# A nanobody against a nicotinamide-nucleotide amidohydrolase family protein

The target was a nicotinamide-nucleotide amidohydrolase family protein from an Actinomycetota bacterium.

Target sequence: MTEPSVATALIDSLRQSGLKLAVAESLTGGQVAAAIVDVPGASDVFLGGVVAYATAAKTGMLGLSPALLESRGAVDADVAAEMARSCAERFATSCGVSKDRVLGLSSTGVAGPASQDGKPAGTVYVAACLGESIQVLDFHFEGDRNQVREQATQSALGLAVSLLRQL

Starting nanobody, numbered sequentially along the chain: EVQLVESGGGLVQPGGSLRLSCVGSGRFFELYALGWYRQAPGQEPEFLARIFVYNYAIYADSVKGRFTISRDLAKSTVYLQMDYLKPEDTAVYYCNAQLLGLSRRAWGQGTQVTVSS

Folding the sequences together gives this model.
Amino acid sequence: MTEPSVATALIDSLRQSGLKLAVAESLTGGQVAAAIVDVPGASDVFLGGVVAYATAAKTGMLGLSPALLESRGAVDADVAAEMARSCAERFATSCGVSKDRVLGLSSTGVAGPASQDGKPAGTVYVAACLGESIQVLDFHFEGDRNQVREQATQSALGLAVSLLRQL
Amino acid sequence: EVQLVESGGGLVQPGGSLRLSCVGSGRFFELYALGWYRQAPGQEPEFLARIFVYNYAIYADSVKGRFTISRDLAKSTVYLQMDYLKPEDTAVYYCNAQLLGLSRRAWGQGTQVTVSS
């Protein structure tokens, strides 16, 4: 028997828990949202997402502190955490859903080949936020630009599944 | 704390195969990203493969097509199947797990693989 994809598992878990999903992406460029939408029935749980690719867009679209971004750069654990928290809150407000019922999921990192903010290519942070629970994972992925982005996508989805299993 | 123990190393002839095992503690083994690395004397560790939840796997170019990572949740074990082995594959092989929490990882003690006539 074939295991479901991580995106299918995530959607099933969200549905069973009565939860919704919002994503905030940087280096993954919409791949997380696309993997979610590939699953039939994703609209039952998926509210949407933001690709906040430019650093300024993280402030403008997600309300991240300019001071945080200036001091830490865009590739940072606290930035990933705030991206997840903010997208959950903003989509909850926009869609009329309690923020405690929206899982926020984020990704930021250096796809390469060049380094960024003193971080080598392959540096990735993913974060998941539900209510007051926030988890961040860090990775150093090998591979070319697209392989780094693909691993980041799988890691973000996997973190979301992991967080839900701990509830 | 997760503890990892590798086994399955040994001496093998060029062109041969070995299957390495890494047994981990904890019933939630599938929740970790699990990987294999190797290190030859005087060299930096080399990433080989990583497996994520729901059997998504990624491989270093140097071993793609020859090595296969897999897991058995009932046995809390991750495997590295190594086919078409070459003398260049001689190294100590380590498994590693990414734990929940920032920068938290567990490493095994390693198992020696020697590919020689």
């Amino acid at each position: 028997m074939t295991e479901p994809s991580v995106a299918t598992a995530l959607i099933d878990s969200l549905r069973q828990s009565g939860l919704k999903l919002a994503v905030a992406e940087s280096l993954t460029g919409g791949q997380v949202a696309a993997a979610i939408v590939d699953v039939p029935g994703a609209s039952d749980v998926f509210l949407g997402g933001v690709v906040a690719y430019a650093t300024a867009a993280k402030t403008g679209m997600l309300g991240l502190s300019p001071a945080l971004l200036e001091s830490r750069g865009a590739v940072d654990a606290d930035v990933a955490a705030e991206m997840a928290r903010s997208c959950a809150e903003r989509f909850a407000t926009s869609c009329g859903v309690s923020k405690d019922r929206v899982l926020g999921l984020s990704s930021t990192g250096v796809a390469g080949p060049a380094s960024q903010d003193g971080k080598p290519a392959g540096t990735v942070y993913v974060a998941a936020c539900l209510g007051e629970s926030i988890q961040v994972l860090d990775f150093h992925f090998e591979g070319d630009r697209n392989q780094v982005r693909e691993q980041a996508t799988q890691s973000a989805l996997g973190l979301a599944v992991s967080l839900l299993r701990q509830l | 704390e997760v503890q990892l123990v590798e086994s399955g190393g040994g001496l093998v002839q060029p062109g041969g195969s070995l299957r390495l095992s890494c047994v981990g503690s904890g019933r939630f083994f599938e929740l970790y990203a699990l990987g294999w690395y190797r290190q030859a004397p005087g060299q930096e560790p080399e990433f080989l493969a990583r497996i994520f939840v729901y059997n998504y796997a990624i491989y270093a170019d140097s071993v793609k097509g020859r090595f296969t990572i897999s897991r058995d949740l009932a046995k809390s074990t991750v495997y590295l199947q190594m086919d078409y082995l070459k003398p260049e594959d001689t190294a100590v092989y380590y498994c590693n797990a990414q734990l929940l929490g920032l920068s938290r990882r567990a490493w095994g003690q390693g198992t020696q693989v020697t590919v020689s006539s």

All structures and binding outcomes here were predicted by computer, not measured.

## CDR1 and target R165

The first mutant was E30D. In the binder's CDR1, E30 formed a salt bridge with R165 on a target helix. The prediction was that, should E30D be adopted, the target would be held more weakly. No reliable pose emerged, so the cause was unclear, although aspartate offers the same charge with less reach. The starting design remained the current lead.

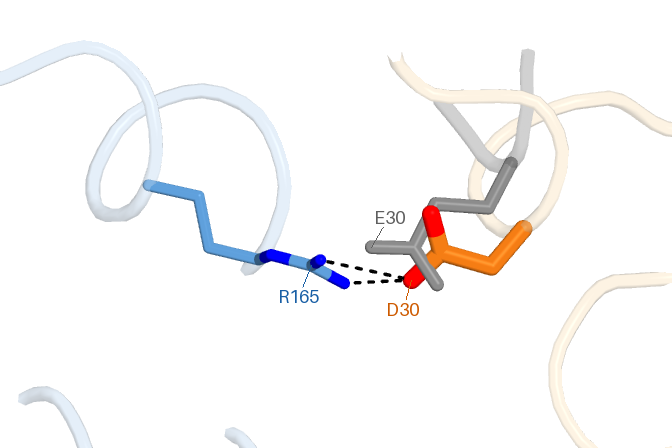
E30D beside target R165, with the old side chain in gray, the new one in orange and target residues in blue. These views use one predicted model apiece and draw its polar contacts as dashes; the description keeps to bonds found in a majority of the models.

## CDR3 at the target's strand, CDR2 at its helices

L99N altered a CDR3 leucine that only grazed L137 on a target strand. Given this mutation, the binder was predicted to bind better. N99 packed against target L137 and F139. Binder Y37 gained a hydrogen bond to target E142 and binder Q98 gained one to the backbone of target H140, while binder L102 lost contact with target Y125. The smaller, polar residue may have let the loop settle differently along the strand. This mutant became the current lead.

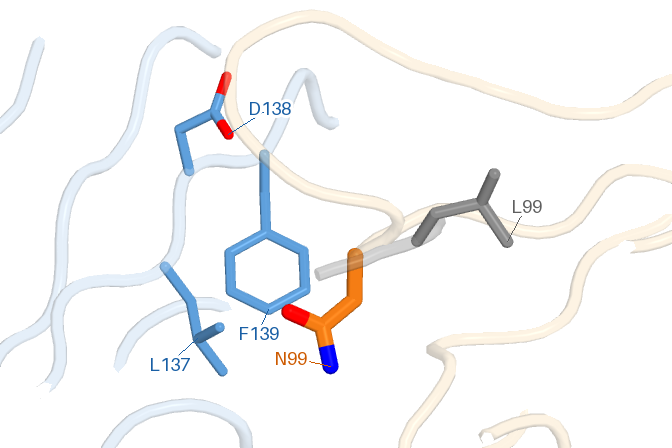
L99N near target L137, D138 and F139, with the old binder laid onto the new pose.

Y54G/Y56N/L102S/R105Q changed two loops at once. In CDR2, Y54 lay against target P4, S5, V6, A9 and V161 and hydrogen-bonded to R165, while Y56 rested on target Q154. In CDR3, L102 packed on target D138 and bonded to it through the backbone, and R105 touched target H140. This form of the binder was predicted to grip far less tightly and was dropped. It had no dependable pose. Removing two aromatic rings plausibly cost much of the packing, but no single mutation could be blamed.

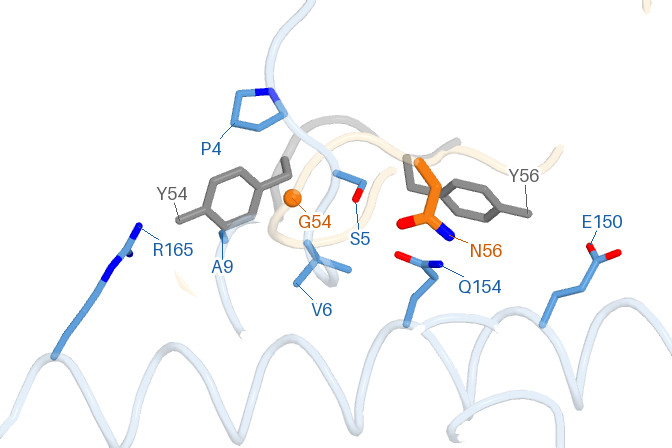
Y54G and Y56N, laid onto the earlier pose, near target P4, S5, V6, A9, E150, Q154 and R165.

G101K put a long, positive side chain on a CDR3 glycine that brushed target D138. Should it be adopted, the modelling suggested, the target would be held more weakly. The mutant could not be placed with confidence, so no contacts explained the loss, and G101 stayed.

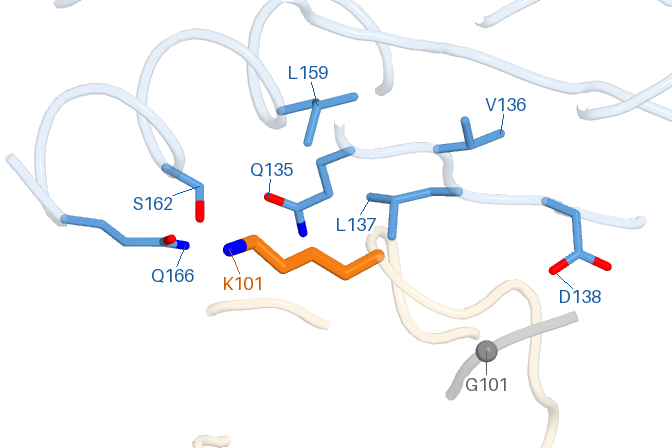
G101K, laid onto the earlier pose, near target Q135, D138, S162 and Q166.

L102F replaced the neighbouring leucine, whose side chain and backbone both met target D138. With this mutation the binder was expected to bind far worse. No trustworthy pose was found. A rigid, bulky ring may have been hard to fit beside the strand, and the current lead kept L102.

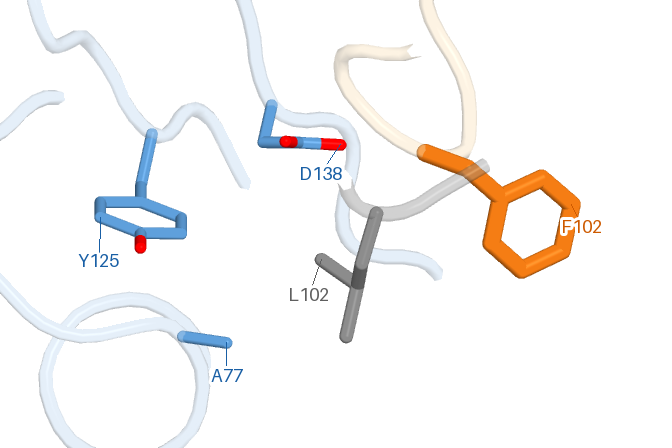
L102F, laid onto the earlier pose, near target A77, Y125 and D138.

Y54D returned to the CDR2 tyrosine that covered the target's N-terminal residues and V161 and bonded to R165. The Y54D form was computed to grip far less tightly and was set aside. It yielded no reliable pose. Aspartate might seem a good partner for an arginine, but it lacks the ring that probably mattered against the nonpolar P4, V6 and A9.

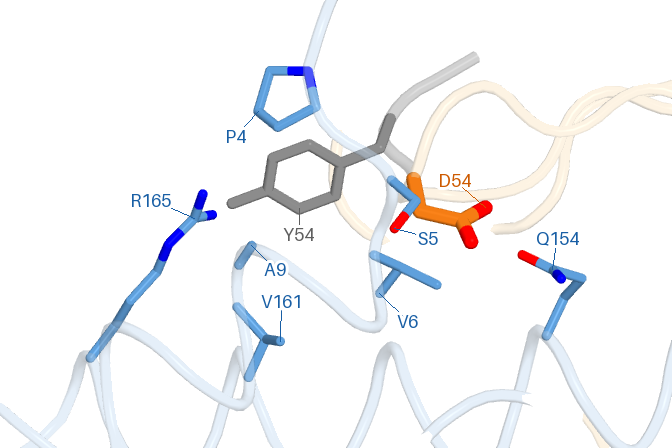
Y54D, laid onto the earlier pose, near target P4, V6, A9, V161 and R165.

L31F/F52R/N99Y/R105F touched all three CDRs. Binder L31 rested on target S162, F52 on target F141, Q151 and Q154, N99 on target L137 and F139, and R105 on target H140. Should the set be adopted, the predicted hold on the target would be far weaker. The complex could not be modelled convincingly. Three larger or reshaped side chains and a charge in place of the F52 ring left several possible culprits, and none of the four was kept.

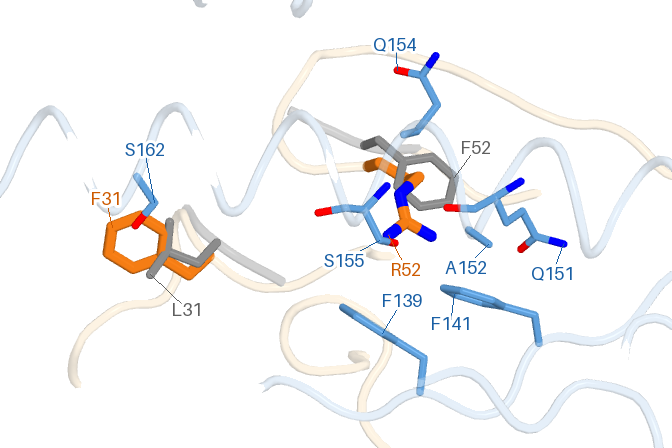
F52R and L31F, laid onto the earlier pose, near target F139, F141, Q151, Q154 and S162.

## The face formed by the target's helix and strand

V53M lengthened a CDR2 valine that made only glancing contact with target V6 and G158. If given V53M, the binder was predicted to bind better. M53 packed on target G158 and V161. A glycine leaves open space on a helix surface, and the long, flexible methionine probably filled room that valine could not reach. The mutation joined the current lead.

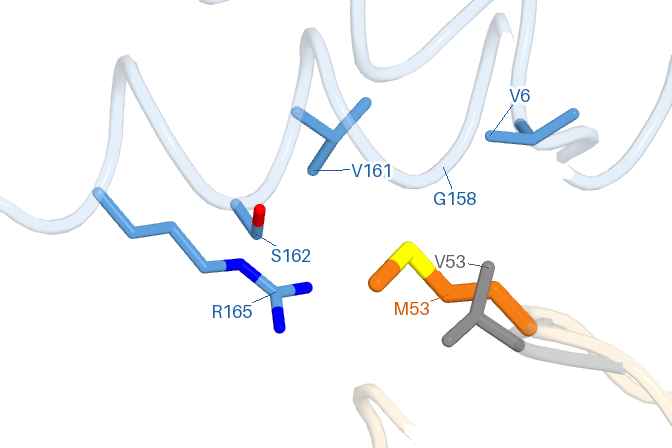
V53M near target V6, G158, V161, S162 and R165.

A33I enlarged a CDR1 alanine that sat against target F139. The A33I form gripped more tightly in the prediction and became the current lead. I33 met the same phenylalanine, probably covering more of its ring. Binder Q98 also moved its hydrogen bond from the backbone of target H140 to that of D138, so a small adjustment along the strand may have contributed.

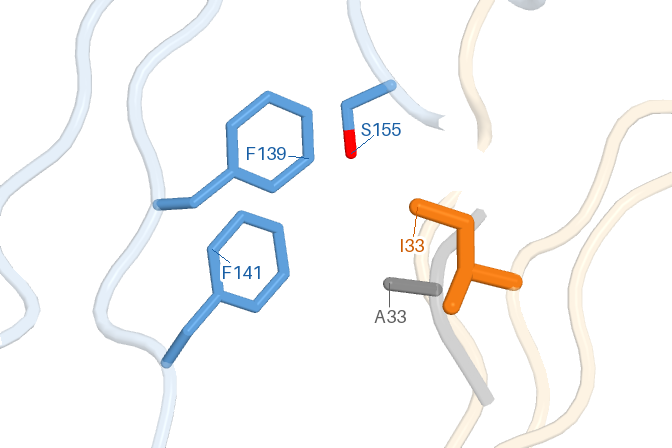
A33I near target F139, F141 and S155.

G101R revisited the CDR3 glycine, which now lightly touched target Q135 and S162. Should G101R be adopted, the target was expected to be held more tightly. R101 packed against Q166 on the target helix. Binder L100 gave up its packing on target L137 and F139 and gained a backbone hydrogen bond to S162, suggesting that the loop had leaned toward the helix. Positive charge alone was an unlikely explanation, since lysine had fared worse here, albeit in an earlier lead. R101 was carried forward.

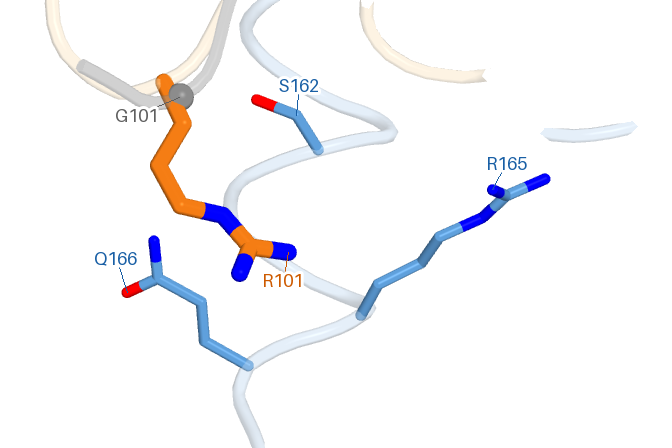
G101R near target S162, R165 and Q166.

## The edges of the interface

E30D/Y56F/N99D/L102S combined four mutations. Binder E30 was paired with target R165, and Y56 hydrogen-bonded to target E150 and packed on Q154. Binder N99 and L102 by now only skimmed target L137. Given all four, the binder was predicted to bind better, and this mutant became the current lead.

D30 kept the salt bridge, and F56 packed on both E150 and Q154. D99 still grazed L137, as did S102, which also brushed target Q135. These modest differences did not explain the gain or single out its source. E30D had done worse alone and L102S had been part of a much poorer mutant, so their effects may have depended on the surrounding sequence.

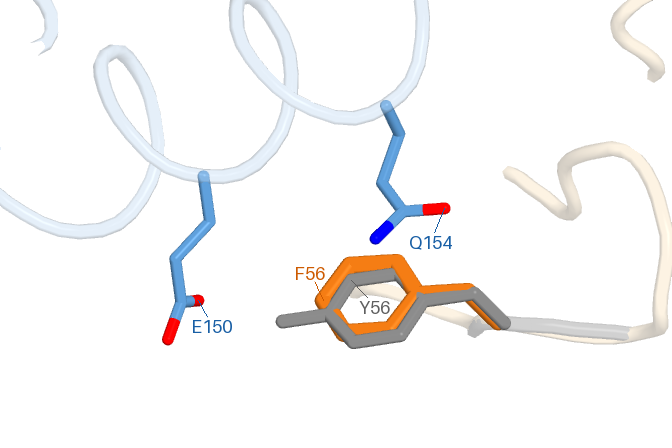
Y56F beside target E150 and Q154.

F56Y restored the hydroxyl to the ring lying on target E150 and Q154. The F56Y form was computed to grip about as tightly as the current lead, which kept F56. Y56 regained the hydrogen bond to E150 and still packed on Q154. That bond apparently added little, perhaps because water serves an exposed glutamate equally well. Y56F was therefore unlikely to have driven the preceding gain.

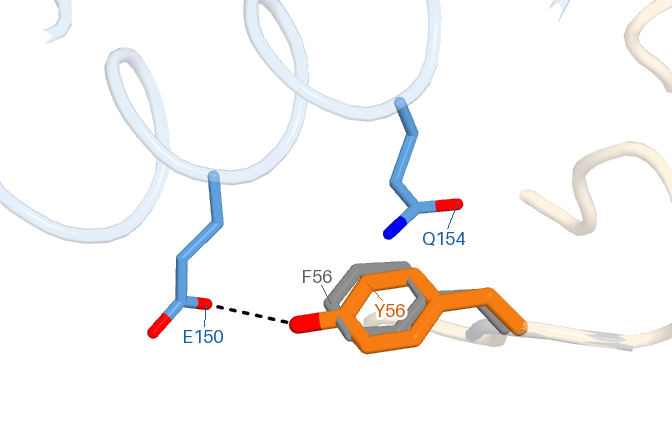
F56Y beside target E150 and Q154.

## CDR2 across the target's N-terminus, strand and helix

Y54L exchanged the tyrosine that packed on target P4, S5, V6 and A9 and bonded to R165. Should it be adopted, the modelled hold would be far weaker. L54 reached only S5 and V6, losing the other packing and the hydrogen bond. Together with the aspartate result, this suggested that the site needed tyrosine's size and polar tip as well as a nonpolar surface. Y54 stayed.

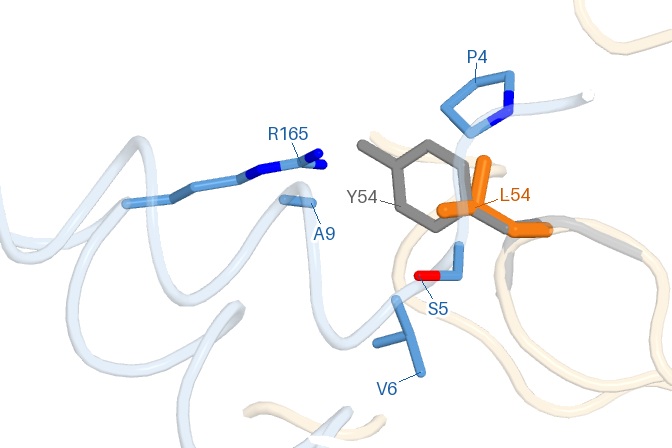
Y54L near target P4, S5, V6, A9 and R165.

F52K altered the phenylalanine that spanned F141 on the target's strand and Q151 and Q154 on its helix. If given F52K, the binder was predicted to bind far worse. No credible pose resulted. Lysine probably could not replace the flat packing surface and may have put a charge in a sheltered spot, as arginine may have done earlier. F52 was retained.

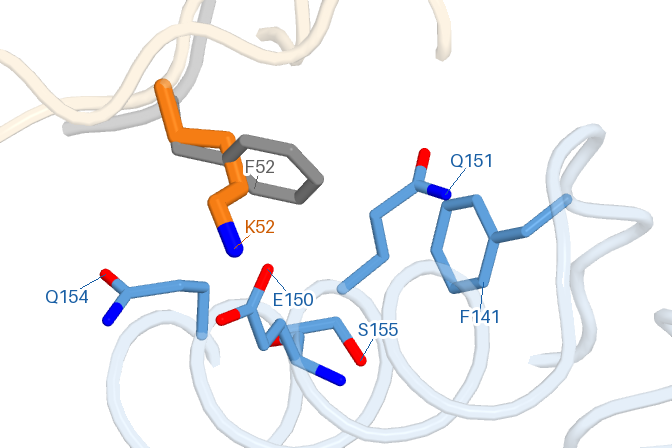
F52K, laid onto the earlier pose, near target F141, E150, Q151, Q154 and S155.

R50D reversed the charge of a CDR2 arginine that packed on target F141, formed a salt bridge with E142 and hydrogen-bonded to Q151. The R50D form was predicted to grip far less tightly and was discarded. D50 made no steady contact, and the pose shifted. Binder Y37 lost its hydrogen bond and packing with E142, and binder F52 came off F141. A short acid facing a glutamate probably turned attraction into repulsion and unsettled the neighbouring contacts.

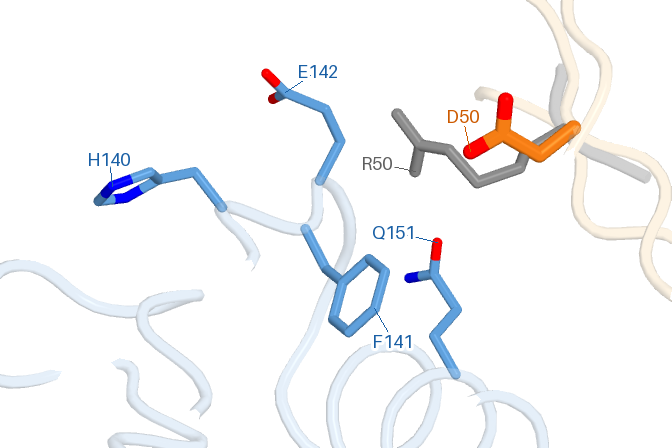
R50D near target H140, F141, E142 and Q151.

F56R placed a positive charge where the binder's ring rested on target E150 and Q154. Should F56R be adopted, the target was expected to be held about equally tightly. R56 formed a salt bridge with E150 and packed on Q154, and binder I58 gained contact with E150. As with tyrosine, the added polar interaction brought no clear benefit, possibly because it only offset the cost of shedding water. The current lead kept F56.

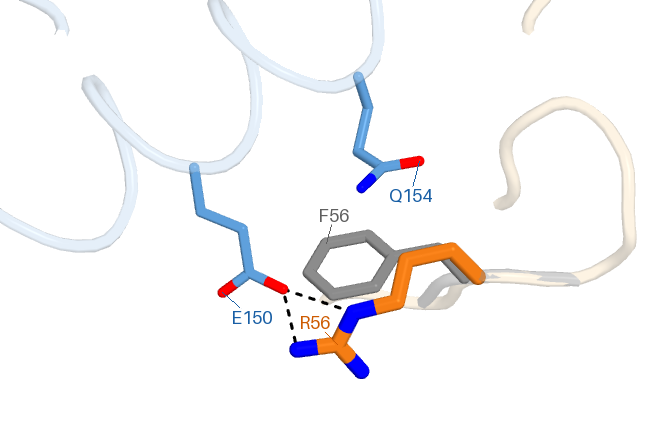
F56R beside target E150 and Q154.

F52V put a small, nonpolar residue in place of the ring that contacted target F141, Q151 and Q154. With F52V, the binder was predicted to bind far worse. V52 touched only Q151. Binder R50 also lost target F141, M53 lost V161 and Y54 lost P4, while binder L100 returned to target L137 and F139. The ring seemed to seat much of CDR2, a job that neither valine nor the charged replacements appeared able to do. F52 stayed.

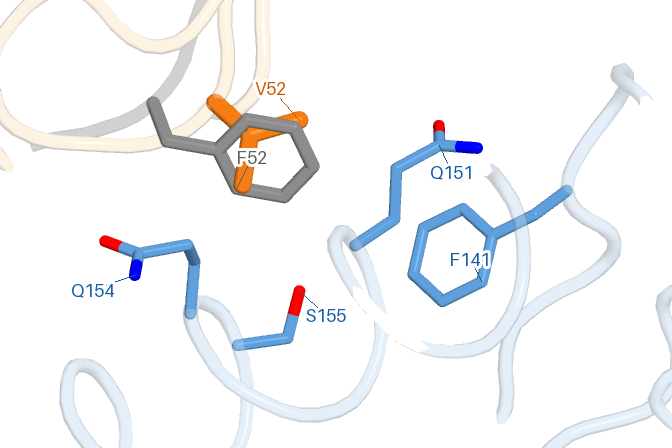
F52V near target F141, Q151, Q154 and S155.

## The whole interface

The best design was the lead that emerged from E30D/Y56F/N99D/L102S. Relative to the start it carried E30D/A33I/V53M/Y56F/L99D/G101R/L102S, and it was predicted to bind far better, with a confidently modelled interface.

Final sequence: EVQLVESGGGLVQPGGSLRLSCVGSGRFFDLYILGWYRQAPGQEPEFLARIFMYNFAIYADSVKGRFTISRDLAKSTVYLQMDYLKPEDTAVYYCNAQDLRSSRRAWGQGTQVTVSS

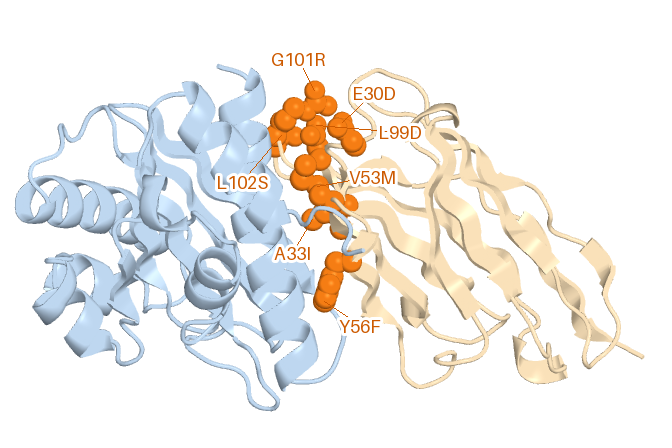
The final complex, with the target in pale blue, the binder in pale orange and side chains that differ from the start as orange spheres.

The predictions favored three anchors in the binder's CDR2. Position 50 needed a long, positive side chain like arginine to meet target F141, E142 and Q151, with framework Y37 and F47 also contacting E142. Position 52 needed a ring like phenylalanine to span target F141, Q151 and Q154. Position 54 needed tyrosine to cover the target's N-terminus and reach R165.

Around these anchors, the predictions favored larger nonpolar residues where there was room: isoleucine at binder position 33 against target F139, and methionine at 53 against target G158 and V161. In CDR3, they favored arginine at 101 beside target Q166 and a small polar residue at 99, while binder Q98 and S103 hydrogen-bonded to the backbone of target D138. An acid at binder position 30 paired with target R165, though the choice of acid seemed to depend on context. Position 56 accepted phenylalanine, tyrosine or arginine about equally.

The changes to avoid, according to the predictions, were an acid at binder position 50, a smaller or charged residue at 52 or 54 and, at least in the leads where they were tried, lysine at 101 and a bulky ring at 102.